Student: This site on the bacterial TnpV protein mixes greasy helical surfaces with acidic and basic side chains. How can a nanobody cover the former while accommodating the latter?

The target is: MNTLTQYGRMAEKHWREHCPKMVRELKRKGILHQMLLEAEQKTKDEMATLRLELMKQGKTAQQAHDQAWEMVREKYILLPPEA

The starting nanobody is: EVQLLESGGGEVQPGGSLRLSCAASGFTVSSAILSWYRQAPGKQREWVSTITRSGYGAYAESVKGRFTISRDNAKNTLYLQMSSLRAEDTAVYYCAAFIKPPGGNIREQAKGEVYWGQGTLVTVKP

Here is the predicted structure of the unmutated complex.
């Protein structure tokens, strides 16, 4: 199954490297792909919303993107490593 | 008690259409990640489509443009609208629900459970 785009592929790489117990459990349940799809879509939605808000505040498109990414990246994609 | 009951399968001619339903009880469909899978005789079960909790639909390449996943929160039911059916779409179709614990981060949500329906047969005749 290769329906993920950039954010989803980033999440898969990060989760496999830093969250291996979670990945193993999601694979056992057969739901890893679906969790990656949801993480990807939530990231896309929040990035779009935050970019628009930041540009309304006077940020350039690049500034808005970079700041939105800093606010969003650890919520769904770059999860804290497992203990 | 969580239950998923598929219906709407049957025989259809190539190029035809069917709508599959998956009636849910014991949880609210909008709170789960819902999927359709199918299994043809002698083959492994394959993913067909998923609708996320936010309502975003994703599809396997083999069905993209022909199948549409949707849900009706008032009826607590998941649907798969199938069109332009082909012989290779012949399979038993299963709905599945991934039900997460309330709240928590993604790691805690990963501890949820998957529930399966019993399947409904779709046969596309030559």
């Amino acid at each position: 199954m290769n329906t993920l785009t950039q954010y989803g592929r980033m999440a898969e790489k990060h989760w496999r490297e830093h969250c291996p117990k979670m990945v193993r459990e999601l694979k056992r349940k057969g739901i890893l792909h679906q969790m990656l799809l949801e993480a990807e879509q939530k990231t896309k939605d929040e990035m779009a919303t935050l970019r628009l808000e930041l540009m309304k505040q006077g940020k350039t498109a690049q500034q808005a993107h970079d700041q939105a990414w800093e606010m969003v990246r650890e919520k769904y994609i770059l999860l804290p490593p497992e203990a | 008690e969580v239950q998923l009951l598929e219906s709407g399968g049957g025989e259809v001619q190539p190029g035809g259409s069917l709508r599959l339903s998956c009636a849910a009880s014991g949880f609210t469909v909008s709170s789960a990640i819902l999927s359709w899978y199918r299994q043809a005789p002698g083959k492994q079960r394959e993913w067909v489509s998923t609708i996320t909790r936010s309502g975003y639909g994703a599809y396997a390449e083999s069905v993209k443009g022909r199948f549409t996943i949707s849900r009706d929160n008032a009826k607590n039911t998941l649907y798969l609208q199938m069109s332009s059916l082909r012989a290779e779409d012949t399979a038993v179709y299963y709905c599945a629900a991934f039900i997460k614990p309330p709240g928590g981060n993604i790691r805690e949500q990963a501890k949820g459970e998957v529930y399966w329906g019993q399947g409904t047969l779709v046969t596309v005749k030559p």

Tutor: We can compare each mutant with the working design, the best so far, numbering each chain sequentially rather than by an antibody scheme. All structures and binding effects here are computed, with none tested by experiment.

Student: Is this binder improved by F98D?

Tutor: It appears not; predicted binding is far worse. In CDR3, Phe98 rests against the target's Ile31 and Met35, whereas the mutant has no reliable modelled placement. A charge probably suits that greasy patch poorly.

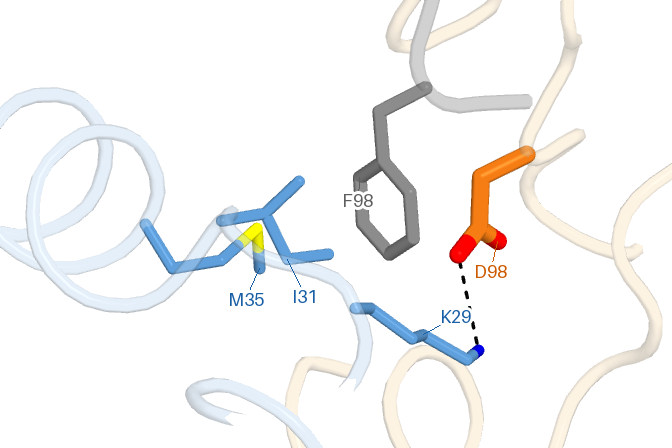
F98D near target Lys29, Ile31 and Met35, with the old side chain gray, the new one orange and target residues blue. These views use one predicted model apiece and draw its polar contacts as dashes; only those that persist from model to model count as bonds in the text.

Student: Is R107W favourable or unfavourable for binding?

Tutor: Unfavourable, by prediction. Arg107 in CDR3 touches target Met22 and hydrogen-bonds to the backbone of target Pro80. Tryptophan keeps only the Met22 contact, and binder Ala110 loses its own contact with that methionine. Bulk seems a poor substitute for arginine's polar reach.

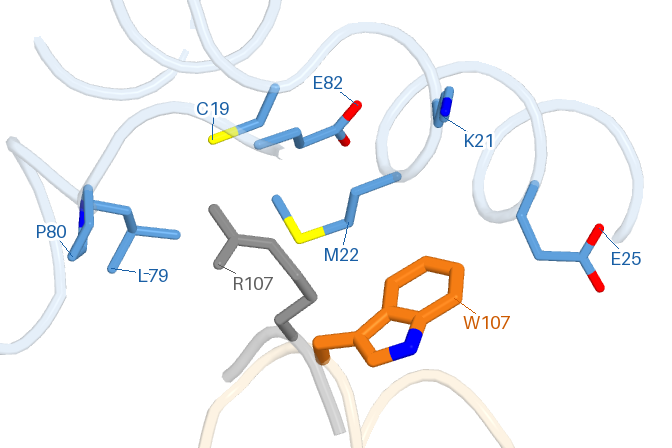
R107W beside target Met22, Pro80 and Glu82.

Student: Would you rate G112D positive, negative or null for affinity?

Tutor: Strongly negative, the predictions say. The backbone of Gly112 in CDR3 hydrogen-bonds to target Lys29, and the mutant cannot be positioned with confidence. The loop may have no room for a side chain here.

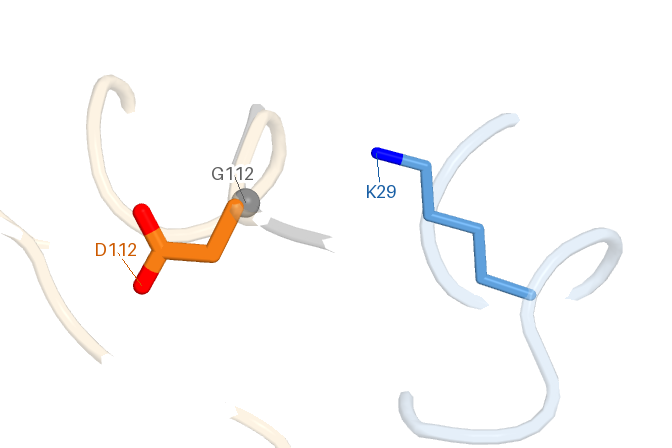
G112D next to target Lys29.

Student: What's the verdict on Y56N?

Tutor: Unfavourable, with weaker binding expected. Tyr56 in CDR2 lies against target Gln41, while asparagine finds no lasting partner. The binder's framework Trp47 also loses target Met1 and Thr3. A broad ring may help seat this side of the nanobody.

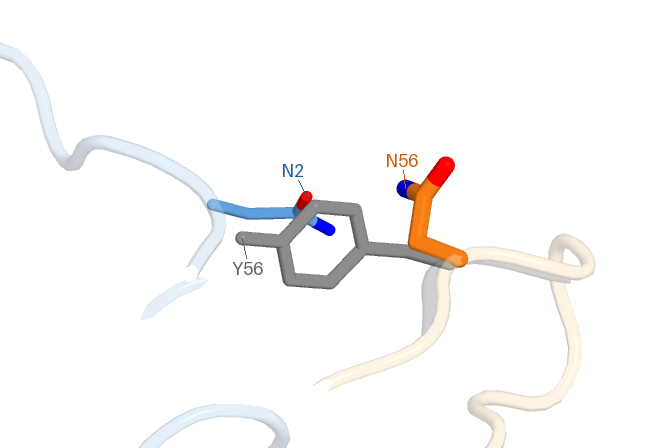
Y56N near target Asn2, with the old binder laid onto the new pose.

Student: Is the I33M/R53I mutant a stronger binder than the working design, or a weaker one?

Tutor: Neither; it is predicted to bind about equally. In CDR1, Met33 keeps isoleucine's contact with target Gln34 but trades Glu38 for Met35. In CDR2, Ile53 only grazes target Glu38, giving up arginine's salt bridge and backbone hydrogen bond there, but also removing a positive charge near target Lys42.

Binder Thr52 gains a hydrogen bond to Glu38, while binder Trp47 and Ala58 lose contacts. Gains and losses may cancel, and we keep the starting sequence.

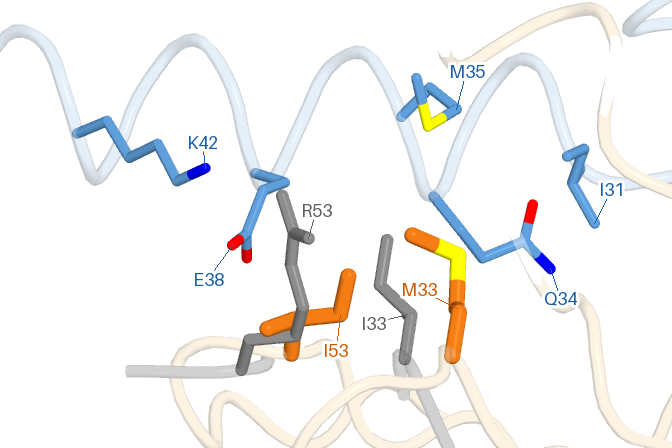
I33M/R53I with target Gln34, Met35, Glu38 and Lys42.

Student: Does A110G improve the binder?

Tutor: Apparently not; modelled binding worsens. Ala110 in CDR3 nestles against target Met22 and Leu26. Glycine keeps the backbone hydrogen bond to target Lys29 but loses both nonpolar contacts, and binder Ile106 exchanges target Met22 for Met35. That single methyl seems to help position the loop.

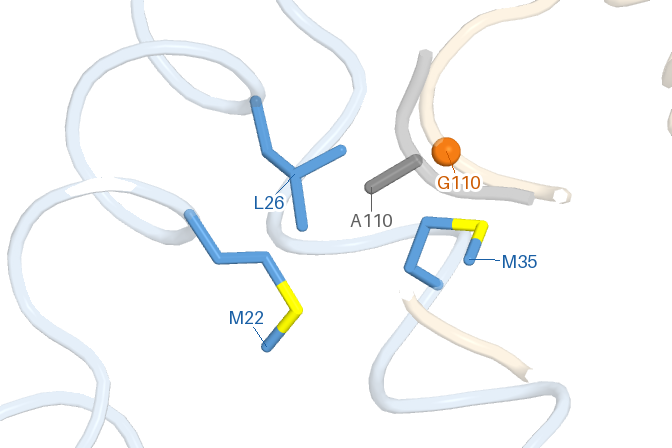
A110G near target Met22, Leu26 and Met35.

Student: Tell me whether Y56F/F98Y is favourable or unfavourable.

Tutor: Favourable in the predictions, so this becomes the working design. Phe56 still meets target Gln41, and Tyr98 still covers target Ile31 and Met35. One ring loses a hydroxyl and the other gains one. The unchanged contacts don't explain the gain, and neither swap can be credited alone.

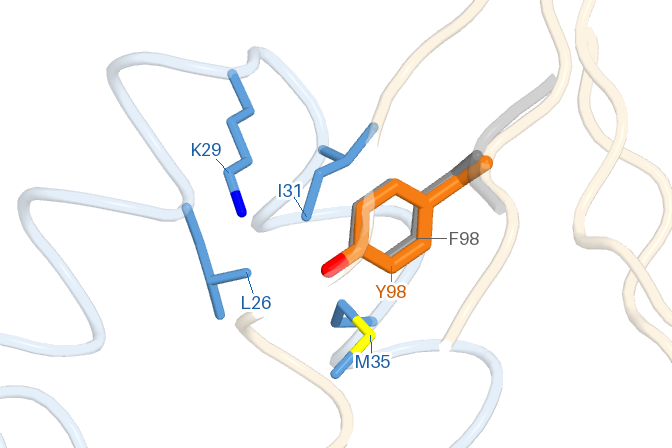
F98Y among target Leu26, Lys29, Ile31 and Met35.

Student: Is R53D positive, negative or null for affinity?

Tutor: Positive, as computed, and it is carried forward. Arg53 pairs with target Glu38 but sits near the like charge of target Lys42. Aspartate reverses this, bridging to Lys42 while lying near Glu38. Binder Lys100 loses its contact with target Met35 but already supplies a partner for Glu38, so an acid at 53 may balance the charges better.

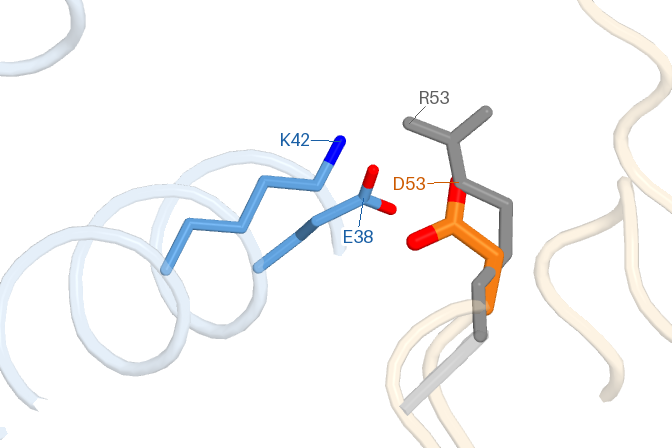
R53D beside target Glu38 and Lys42.

Student: What's the verdict on S35I?

Tutor: Neutral; predicted binding is about unchanged, so serine stays. This CDR1 position goes from brushing target Gln34 to resting against it. Meanwhile, the binder's framework Tyr37 switches its hydrogen bond from Gln34 to the backbone of target Gly30, apparently an even trade overall.

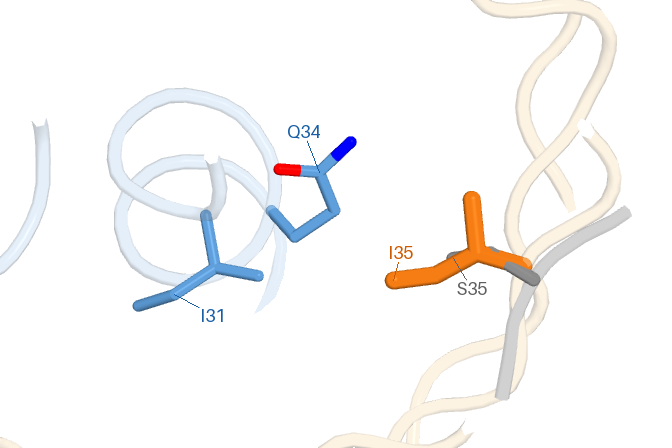
S35I near target Ile31 and Gln34.

Student: Which better describes the N105T mutant, stronger or weaker?

Tutor: A stronger binder by prediction, and the new working design. Neither asparagine nor threonine at this CDR3 position touches the target consistently, so contacts offer no explanation. Threonine's branched side chain might favour a useful loop shape.

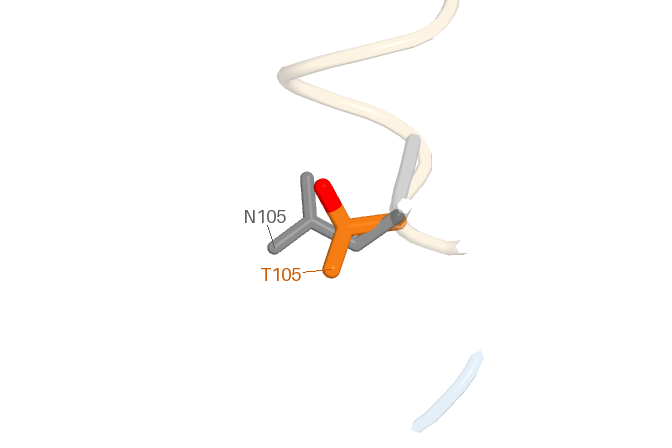
N105T, with no target residue close enough to draw.

Student: Is the binder improved by I106R?

Tutor: It appears not; computed binding falls sharply. Ile106 in CDR3 sits among target Trp15, Met22, Tyr76 and Leu79. Arginine keeps Trp15 and Leu79, loses the other two, and reaches target Met35 and Glu38. Its salt bridge to Glu38 brings it near target Lys42, and probably cannot repay the disturbed hydrophobic fit.

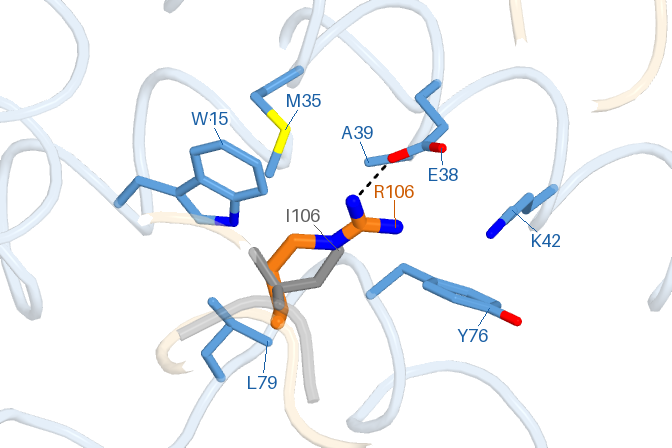
I106R among target Trp15, Met35, Glu38, Lys42 and Leu79.

Student: Is D53L/F56V favourable or unfavourable?

Tutor: Unfavourable, as modelled. Leu53 leans on target Glu38 and keeps the backbone hydrogen bond, but cannot bridge to target Lys42. Val56 still touches target Gln41. Binder Tyr37, Trp47 and Thr50 gain contacts, yet binder Lys100 loses its bridge to Glu38. The lost charge pairs or the lost ring could be responsible.

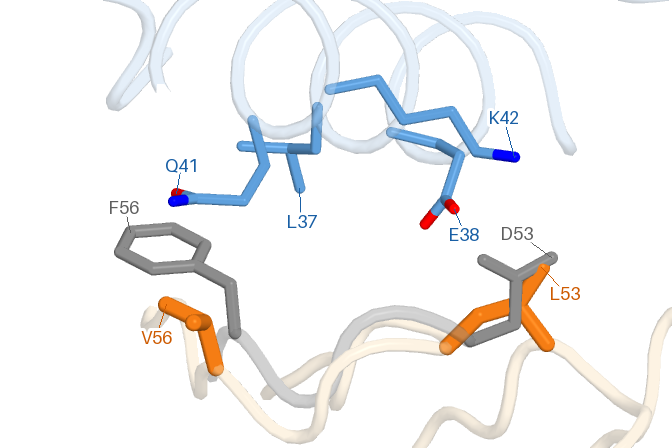
D53L/F56V with target Leu37, Glu38, Gln41 and Lys42.

Student: How would you rate G112A for affinity?

Tutor: Negative, with a large predicted loss. Alanine preserves the backbone hydrogen bond to target Lys29, so the contacts don't account for it. Since aspartate also fares badly, this spot may need glycine's small size or unusual backbone angles.

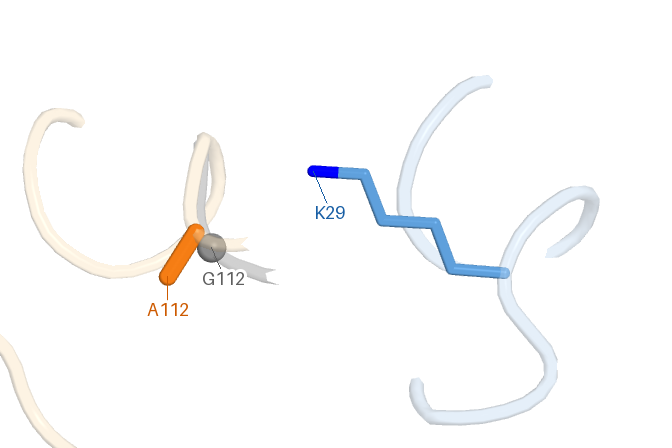
G112A next to target Lys29.

Student: What's the verdict on S54R/R107A?

Tutor: Unfavourable, with much weaker binding expected. Ser54 in CDR2 only skims the target, while arginine lies along target Lys42 and bridges to Asp45. However, binder Asp53 loses its bridge to Lys42. Ala107 hardly reaches target Met22 and gives up both the Glu82 contact and the Pro80 hydrogen bond. Either swap could contribute.

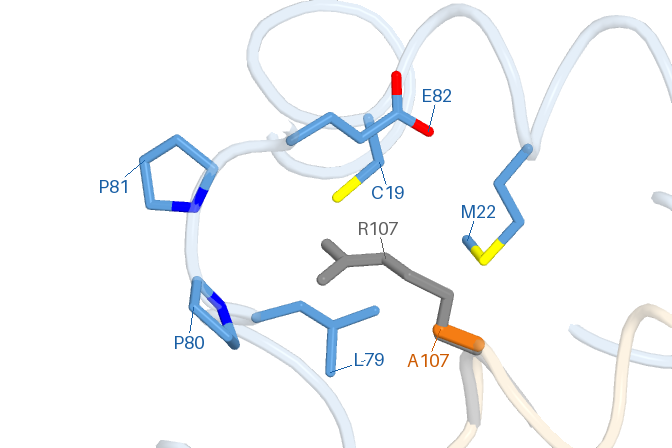
R107A near target Met22, Pro80 and Glu82.

Student: Is K100E/I106G stronger or weaker than the working design?

Tutor: Far weaker by prediction, with no trustworthy bound arrangement. In CDR3, glutamate replaces the lysine that pairs with target Glu38, and glycine removes the side chain that fills the hydrophobic cluster around target Trp15. Repulsion and an empty cavity are both plausible, but cannot be separated here.

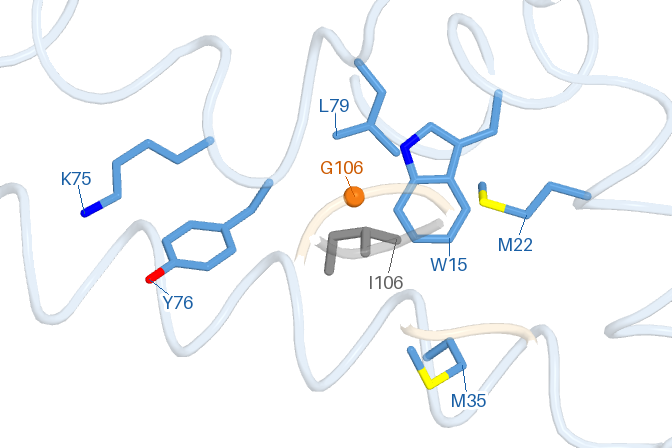
I106G among target Trp15, Met22, Tyr76 and Leu79.

Student: Does S54T improve the binder?

Tutor: It appears not; predicted binding is much the same, so serine remains. Ser54 lightly brushes target Glu38, Gln41 and Asp45. Threonine settles against target Lys42, while binder Ala58 loses target Leu37, perhaps offsetting the gain.

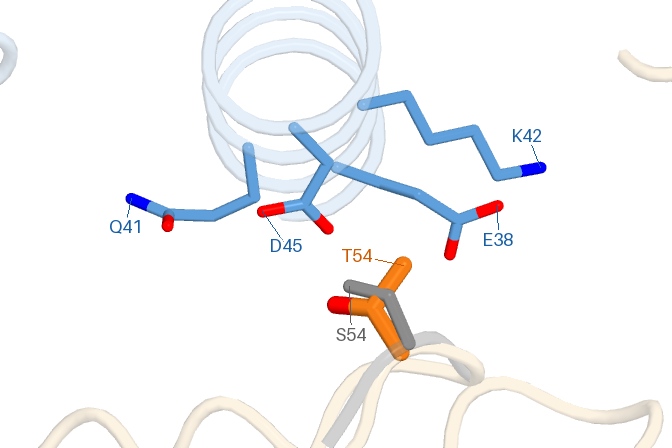
S54T with target Glu38, Gln41, Lys42 and Asp45.

Student: Would you call A110D favourable or unfavourable?

Tutor: Very unfavourable in the predictions. Aspartate keeps alanine's contacts and adds target Glu25, but binder Ile106 loses target Trp15, Met22 and Tyr76. An acid pressed against greasy residues and another acid may dislodge the neighbouring part of CDR3.

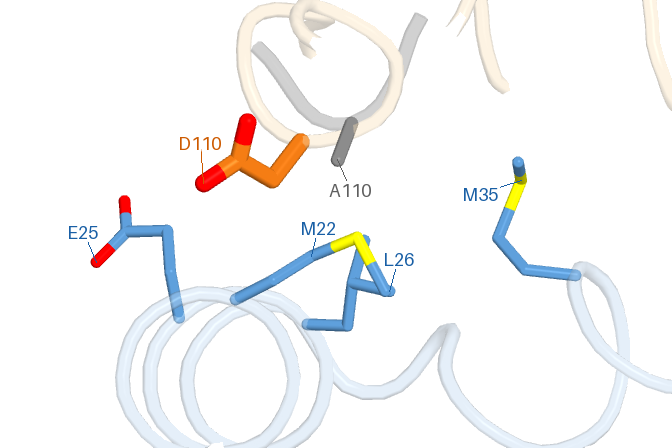
A110D near target Met22, Glu25 and Leu26.

Student: Which design comes out best overall?

Tutor: The one carrying R53D/Y56F/F98Y/N105T. It is predicted to bind far better than the start, with a confidently modelled interface.

Its sequence is: EVQLLESGGGEVQPGGSLRLSCAASGFTVSSAILSWYRQAPGKQREWVSTITDSGFGAYAESVKGRFTISRDNAKNTLYLQMSSLRAEDTAVYYCAAYIKPPGGTIREQAKGEVYWGQGTLVTVKP

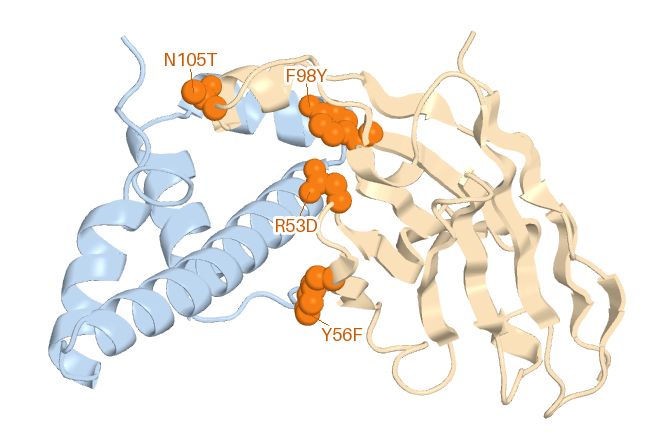
The whole final complex, with the target pale blue, the binder pale orange and side chains that differ from the start as orange spheres.

Student: So what does this target want from a binder?

Tutor: The predictions favour a CDR3 fitted closely to the hydrophobic surface. That means an aromatic ring at 98 over target Ile31 and Met35, isoleucine at 106 in the cluster around target Trp15, and alanine at 110 against target Met22 and Leu26. Arginine at 107 reaches the target's Pro80 backbone, and glycine at 112 bonds to its Lys29. Threonine is preferred to asparagine at 105, despite lacking a steady contact.

Along the polar stretch, they favour complementary charges, with binder Lys100 facing target Glu38 and binder Asp53 facing target Lys42, plus a ring at 56 against target Gln41. Modest extra bulk at 35 or 54 brings no evident benefit. They argue against acids at 98 or 110, arginine at 106, trimming Ala110, replacing Arg107 or adding a side chain at 112. A new salt bridge is not expected to help if it costs the loop its hydrophobic fit.